# Substitutions in a minibinder against a mycobacterial DUF6891 protein

The binder covered a largely helical surface, bordered by loops and short strands, on a DUF6891 domain-containing protein from Mycobacteriaceae. This surface mixed charged side chains with aromatic and small nonpolar ones. All structures and outcomes described here are a structural model's predictions, plausible but never checked by experiment.

Target sequence: MSNRGSETGGLAELKEELRLRLVAGFWDYDDLLQWASDSEVVRPADAAALLRSMWDERLAEQAAWTDTGDYGRLKDTFTQLQSEGILARMCFSCCVTCATSEIDHERTLHPDPPDWYRYREWAYTYFHEQDALRLGESPPQLVLGYSAFRAHPDLPEALVRASYDGDAAAADEVKERTDTMVGQRIVAVAESFGLTTYWSGSRHERIEAQIDQWRKPLPPRLAQEATRRRPAPRRWLGSLLKPRGGTS

Starting binder: MDENFELLFEKEHRDETIEAYIHKKSGYVYQRYADPPSPIPQPTFGVGITEEEIEKAKKEKKK

Modelled complex:
């Protein structure tokens, strides 16, 4: 329950929180209105007026864009990764714990699967809602989480077999190499589309993508569908999974 | 399931059941989805089941 936690400078904090969400571009108008009203920093009518002003200002900015900058490069990166069986989701879930409890449901069944793994997607990458808010920092910040759903398909059979036979060192190596190979592929694809990345090579560290220009258009207002949709990563995923919102 | 694996716990996860297995020799945790079942579990990478759930199940097995 919100209280007076933002009372001192509360309007300024609300404006900054709205600005971060508008810059990231993943929340529609109704989501932001509800969020701003739930903060109880201002009365609902004042929240509505504030949001309308800031939303319209953002739309004016985006009308001047001639390209999507690094948002477009990341979108192309994620599209390519999807085609390779690496689930790729923007602004997915609220945090790491929620993302890892939910992302396996994004997989699709393989039409002719091998006996030992029934899905098309063998790995994943994402950033969550709190990561998305950092796109409004100066400079913008973006980090990608990643891992797998199965042992990497290109690992040597002898290594994987040793793991299943109970060799603890082999089990460690399977997990280590799987995650590392996923990270390496993400970096390679991102850089092929013109993104600069920073990554130590360690599976224990997220991959940073350098963002200079994040020009993601705001979602359209979905007044007729506001009750069933979130601007969360699942709606972004609809570009590959054909969102259901338009066909009902 | 292979004799090397022992069922640690099952978990309902949305419309599916996740089976978590512990390897008797290495103590590593593997998982698979029960519907449709895969004959070979995969190493857990922490998706669908959590370290807390694993540790809780291990403690319950010790009793």
């Amino acid at each position: 329950m919100s209280n007076r936690g933002s009372e001192t400078g509360g309007l300024a904090e609300l404006k900054e929180e709205l600005r971060l969400r508008l810059v990231a571009g993943f929340w529609d108008y109704d989501d932001l209105l509800q969020w701003a009203s739930d903060s109880e920093v201002v009365r609902p009518a004042d929240a509505a007026a504030l949001l309308r002003s800031m939303w319209d200002e953002r739309l004016a900015e985006q009308a001047a864009w001639t390209d999507t900058g690094d948002y477009g490069r990341l979108k192309d990166t994620f599209t390519q990764l999807q085609s390779e069986g690496i689930l790729a989701r923007m602004c997915f879930s609220c945090c790491v714990t929620c993302a890892t409890s939910e992302i396996d449901h994004e997989r699709t069944l393989h039409p002719d699967p091998p006996d030992w793994y029934r899905y098309r997607e063998w790995a994943y990458t994402y950033f969550h809602e709190q990561d998305a808010l950092r796109l409004g920092e100066s400079p913008p910040q973006l980090v990608l989480g990643y891992s797998a759903f199965r042992a990497h398909p290109d690992l040597p059979e002898a290594l994987v077999r040793a793991s299943y036979d109970g060799d603890a060192a082999a089990a460690d190596e399977v997990k280590e190499r799987t995650d590392t190979m996923v990270g390496q592929r993400i970096v390679a694809v991102a850089e092929s589309f013109g993104l600069t990345t920073y990554w130590s090579g360690s599976r224990h560290e997220r991959i940073e993508a350098q963002i200079d220009q994040w020009r993601k258009p705001l979602p359209p207002r979905l007044a007729q569908e506001a009750t069933r949709r979130r601007p969360a990563p699942r709606r972004w995923l609809g570009s590959l999974l054909k969102p259901r919102g338009g066909t009902s | 399931m292979d004799e090397n694996f022992e069922l640690l716990f099952e978990k309902e996860h949305r419309d599916e059941t996740i089976e978590a297995y512990i390897h008797k020799k290495s103590g590593y945790v593997y998982q698979r989805y029960a519907d449709p079942p895969s004959p070979i579990p995969q190493p857990t990478f922490g998706v669908g089941i959590t370290e807390e759930e694993i540790e809780k199940a291990k403690k319950e097995k010790k009793k």

Each trial modified the current lead, initially the starting binder, and was compared with it. Below, residues numbered up to 63 are the binder's, and all higher numbers are the target's.

## Trial 1: N to F at position 4, Y to F at position 33, F to W at position 45

Loop residue N4 grazed Y164 and D165, strand residue Y33 hydrogen-bonded to D104, and loop residue F45 packed against A148, R150, K175, T178 and D179. The modelled interface deteriorated sharply, leaving no reliable pose. Tryptophan may have been too bulky, but the substitutions could not be separated.

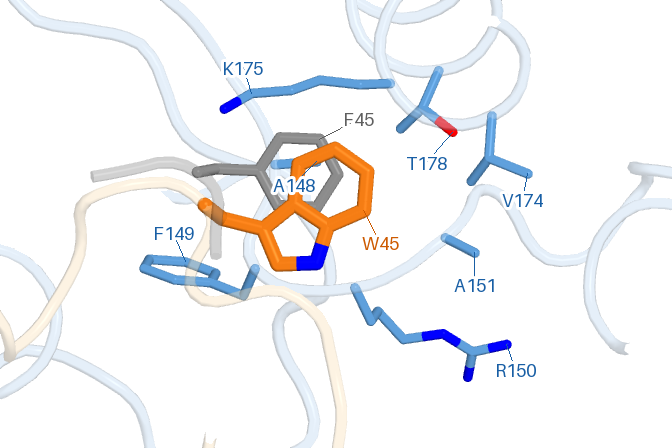
F to W at position 45 near target A148, R150 and K175, with the old side chain gray, the new one orange and target residues blue. Here and below, any dashes link polar atoms that lie close in one sampled model; only those that persist from model to model count as bonds in the text.

## Trial 2: P to L at position 43

P43, in a loop, only brushed A151, Y164, V174 and K175. The substitution was predicted to stabilize the complex and entered the lead. L43 packed against A171, V174 and K175, probably reaching nonpolar surface that proline could not, although P41 lost its backbone hydrogen bond to Y164.

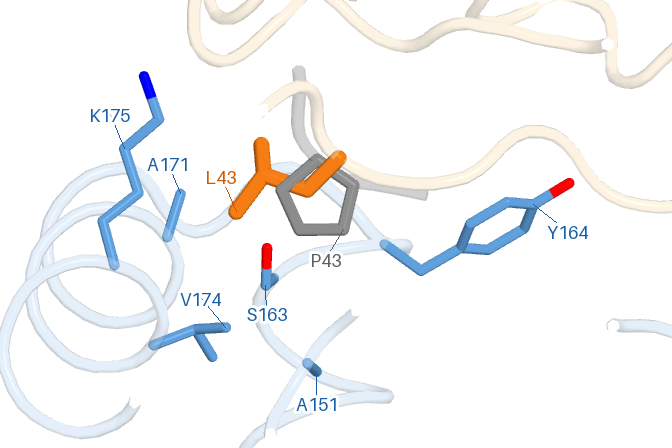
P to L at position 43, near target A171, V174 and K175.

## Trial 3: Y to F at position 28, P to A at positions 36 and 39

Strand residue Y28 lay against A168, A171, D172 and K175, hydrogen-bonding to D172. In a loop, P36 packed on R118 and bonded to it through the backbone, while P39 touched D115. The modelled interface improved, and all three substitutions were kept.

F28 retained the packing without the hydrogen bond, A36 made little contact, and A39 touched D115 and W116. D35 gained a salt bridge to R118, and R14 a bond to the R107 backbone, while Y33 lost its bonds to D104 and R107. Removing prolines may have let the loop resettle, but no substitution could be credited alone.

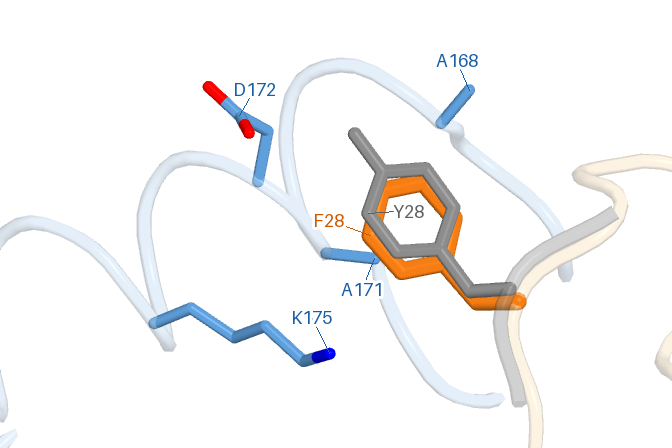
Y to F at position 28, near target A168, A171, D172 and K175.

## Trial 4: A to L at position 36, I to Y at position 40, F to D at position 45

Among these loop residues, A36 skimmed D115 and R118, I40 packed on Y164, and F45 lay against A148, R150, A151, K175 and T178. By the model, this variant was far less likely to bind. No dependable pose emerged. Replacing a well-packed ring with a short, charged side chain was one plausible cause.

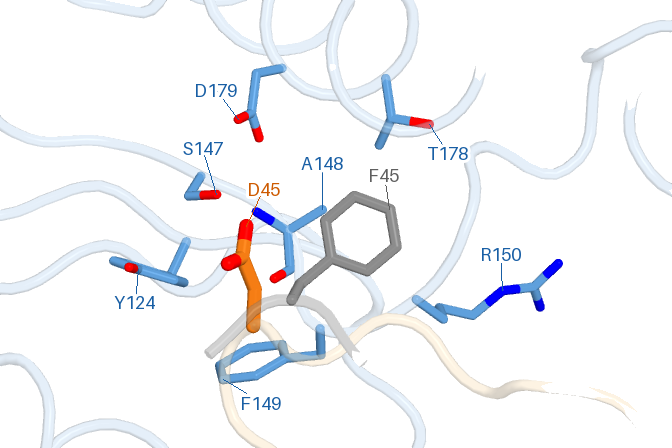
F to D at position 45, overlaid on the earlier design's pose, near target A148, R150 and T178.

## Trial 5: P to F at position 41

Loop residue P41 rested on Y164. Phenylalanine was predicted to destabilize the complex and was not kept. It still touched Y164, but A39 and I40 lost their packing, suggesting that proline had helped shape the loop.

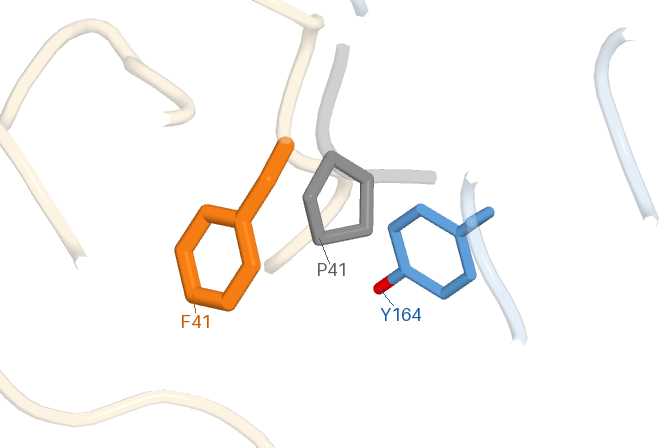
P to F at position 41, beside target Y164.

## Trial 6: S to Y at position 26

S26 sat in a loop against G166 and A168. With tyrosine, the modelled interface deteriorated greatly. Y26 touched only A168, and H23 lost its bonds to the Y164 and G166 backbone. The larger side chain probably held the binder away from this turn.

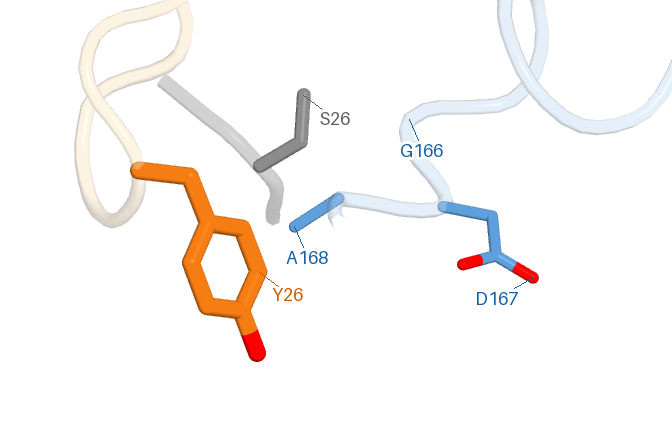
S to Y at position 26, near target G166, D167 and A168.

## Trial 7: H to Y at position 23, Q to W at position 42, T to D at position 44

Strand residue H23 hydrogen-bonded to the Y164 and G166 backbone. In a loop, Q42 packed on W116 and the T44 backbone bonded to K175. Together the substitutions were predicted to destabilize the complex severely, and its arrangement became uncertain. Tyrosine may have been unable to reproduce histidine's bonds, though the other changes could also have contributed.

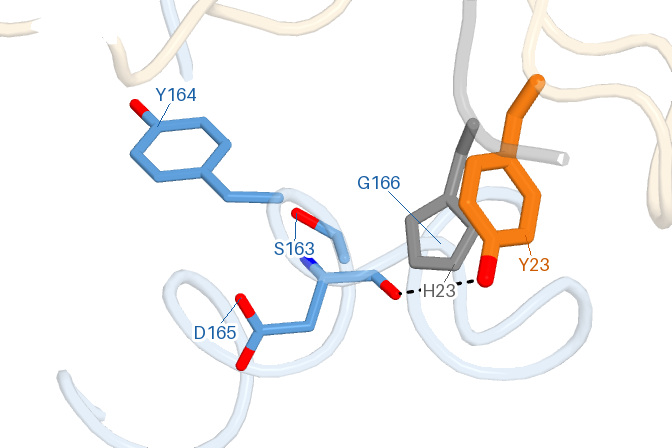
H to Y at position 23, near target Y164, D165 and G166.

## Trial 8: E to L at position 53

Helix residue E53 had no persistent target contact. The leucine variant was more likely to bind, by the model, and became the current lead. L53 also stayed clear of the target, but new hydrogen bonds joined R14 to the H105 backbone, E16 to Y119 and Y33 to the R118 backbone. Any effect was presumably indirect, perhaps through the binder's fold.

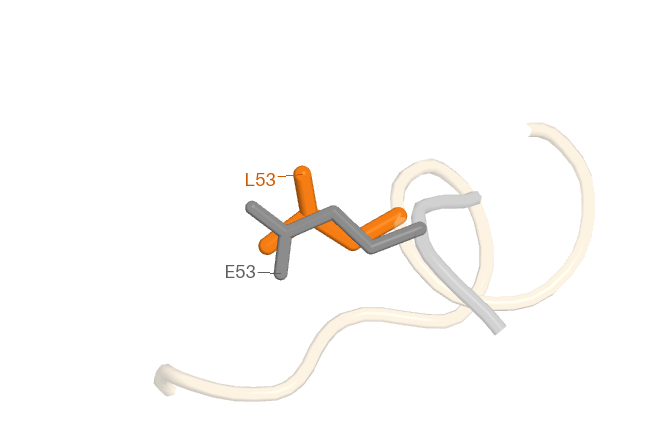
E to L at position 53, with no target residue close enough to draw.

## Trial 9: R to K at position 14

From a loop, R14 hydrogen-bonded to the H105 and R107 backbone. The modelled interface was about as good with lysine, and the lead was retained. K14 made no lasting contact, so arginine's bonds appeared dispensable.

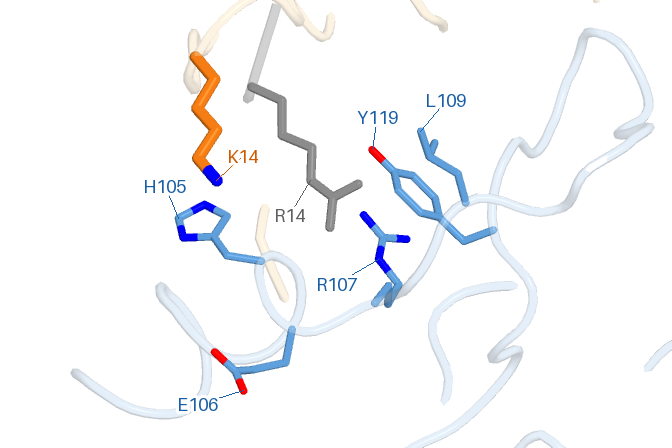
R to K at position 14, near target H105 and R107.

## Trial 10: H to V at position 13, S to E at position 26, A to R at position 39

Strand residue H13 hydrogen-bonded to D104 and packed on it and H105. S26 touched G166 and A168, and A39 touched D115 and W116. Binding became much less likely in the model. V13 kept only H105, E26 kept serine's contacts, and R39 had no steady partner. The lost D104 bond, the lost loop packing or the added charges could each have mattered.

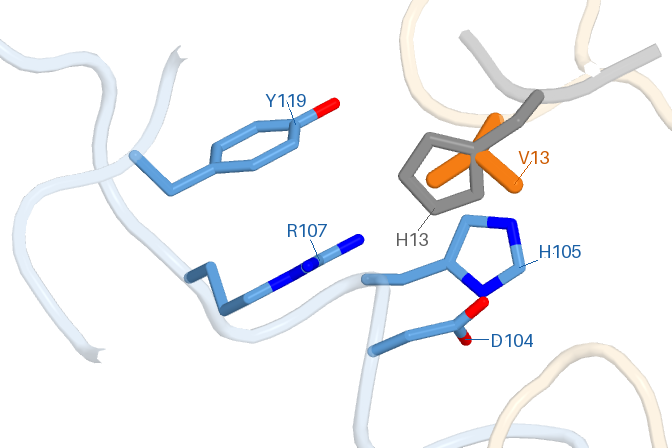
H to V at position 13, near target D104 and H105.

## Trial 11: F to K at position 5, E to N at position 16, F to Y at position 28

On the binder's strands, F5 packed on Y164, E16 formed a salt bridge with R118 and bonded to Y119, and F28 covered A168, A171, D172 and K175. A large destabilization of the complex was predicted. K5 scarcely reached Y164, N16 made only a hydrogen bond to R118, and Y28 regained the D172 bond but left A168. Weaker aromatic packing and the lost charge pair were possible causes.

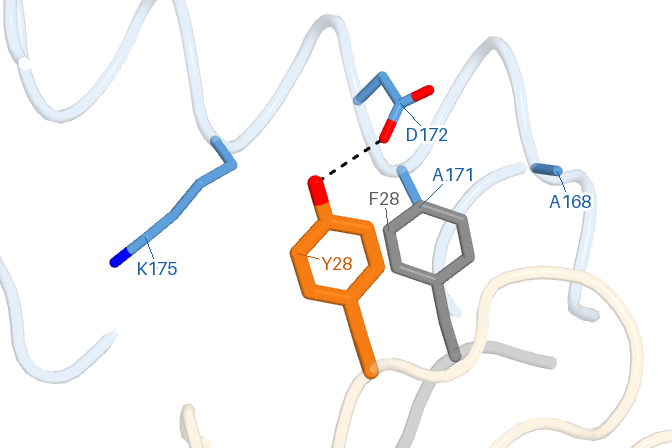
F to Y at position 28, near target A168, A171, D172 and K175.

## Trial 12: S to Q at position 26, A to D at position 39, F to L at position 45

S26 lay against G166 and A168, A39 against D115 and W116, and F45 in its site between A148 and T178. The modelled interface deteriorated drastically, with no trustworthy pose. Crowding at position 26, repulsion from D115 or poorer filling by leucine could have been responsible.

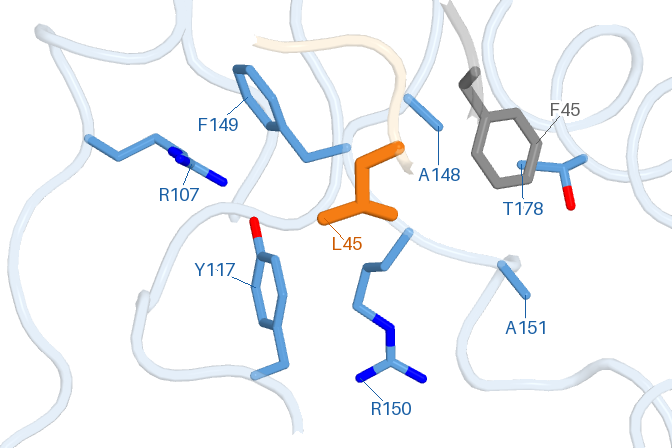
F to L at position 45, overlaid on the earlier design's pose, near target A148, R150 and T178.

## Trial 13: T to V at position 44

Loop residue T44 bonded to K175 through its backbone. Predicted stability was essentially unchanged, and the lead stood. V44 kept the bond, which evidently did not require threonine's hydroxyl.

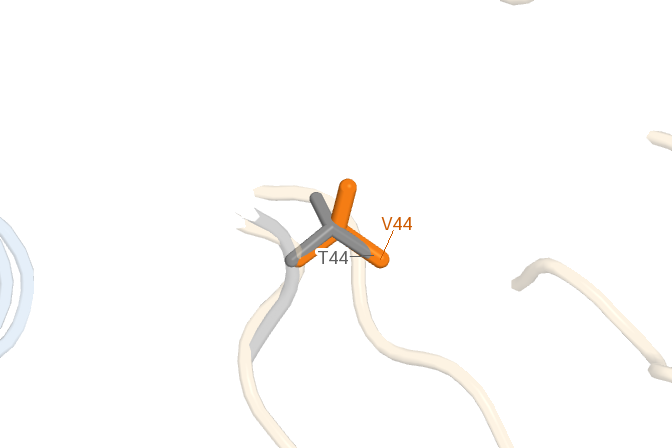
T to V at position 44, with no target residue close enough to draw.

## Trial 14: T to L at position 50

T50, in a loop, packed on T100. Leucine made the binder far less likely to bind, by the model. L50 had no stable contact, and V47 also left T100, suggesting that the short threonine had helped seat this segment.

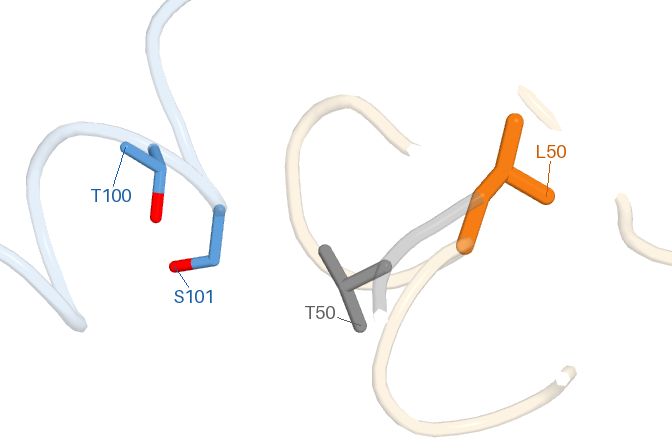
T to L at position 50, near target T100 and S101.

## Trial 15: G to I at position 46

Loop residue G46 made only glancing contact with T100. Isoleucine was predicted to destabilize the complex strongly, and no credible pose remained. The loop may have needed glycine's backbone freedom or lacked room for a branched side chain.

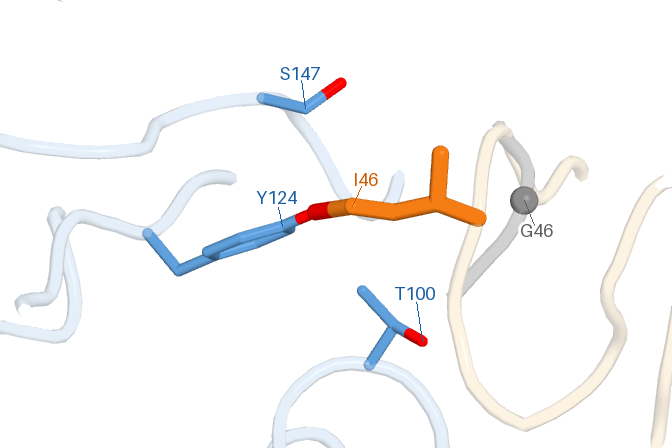
G to I at position 46, near target T100, Y124 and S147.

## The final design

The best design came from trial 8 and carried F28, A36, A39, L43 and L53. Its interface was confidently modelled, and it was predicted to be far more likely to bind than the starting binder.

Final binder: MDENFELLFEKEHRDETIEAYIHKKSGFVYQRYADAPSAIPQLTFGVGITEELIEKAKKEKKK

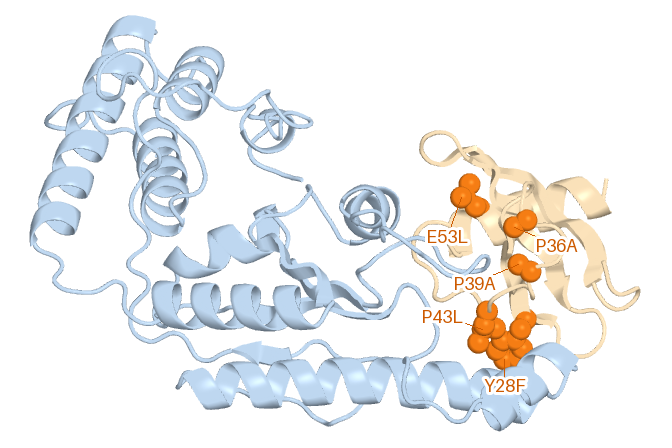
The final complex, with the target pale blue, the binder pale orange and side chains that differ from the start as orange spheres.

## What the predictions favor for this target

The predictions favored nonpolar packing around target A171, V174 and K175, supplied by binder L43 and neighbored by F28 and F45. Binder F5, Y30, I40 and P41 surrounded target Y164. Polar links ran from binder H13 to D104, H23 to the Y164 and G166 backbone, and E16 and D35 to R118. Apart from L43 and P41, these side chains were not tested individually.

Small or shape-setting residues were preferred at binder S26, P41, G46 and T50, where larger replacements are best avoided. Every variant that replaced F45 or charged position 39 fared much worse in the model, though always alongside other substitutions. Lysine at position 14 and valine at 44 were tolerated, and leucine was favored at 53 despite lying off the interface.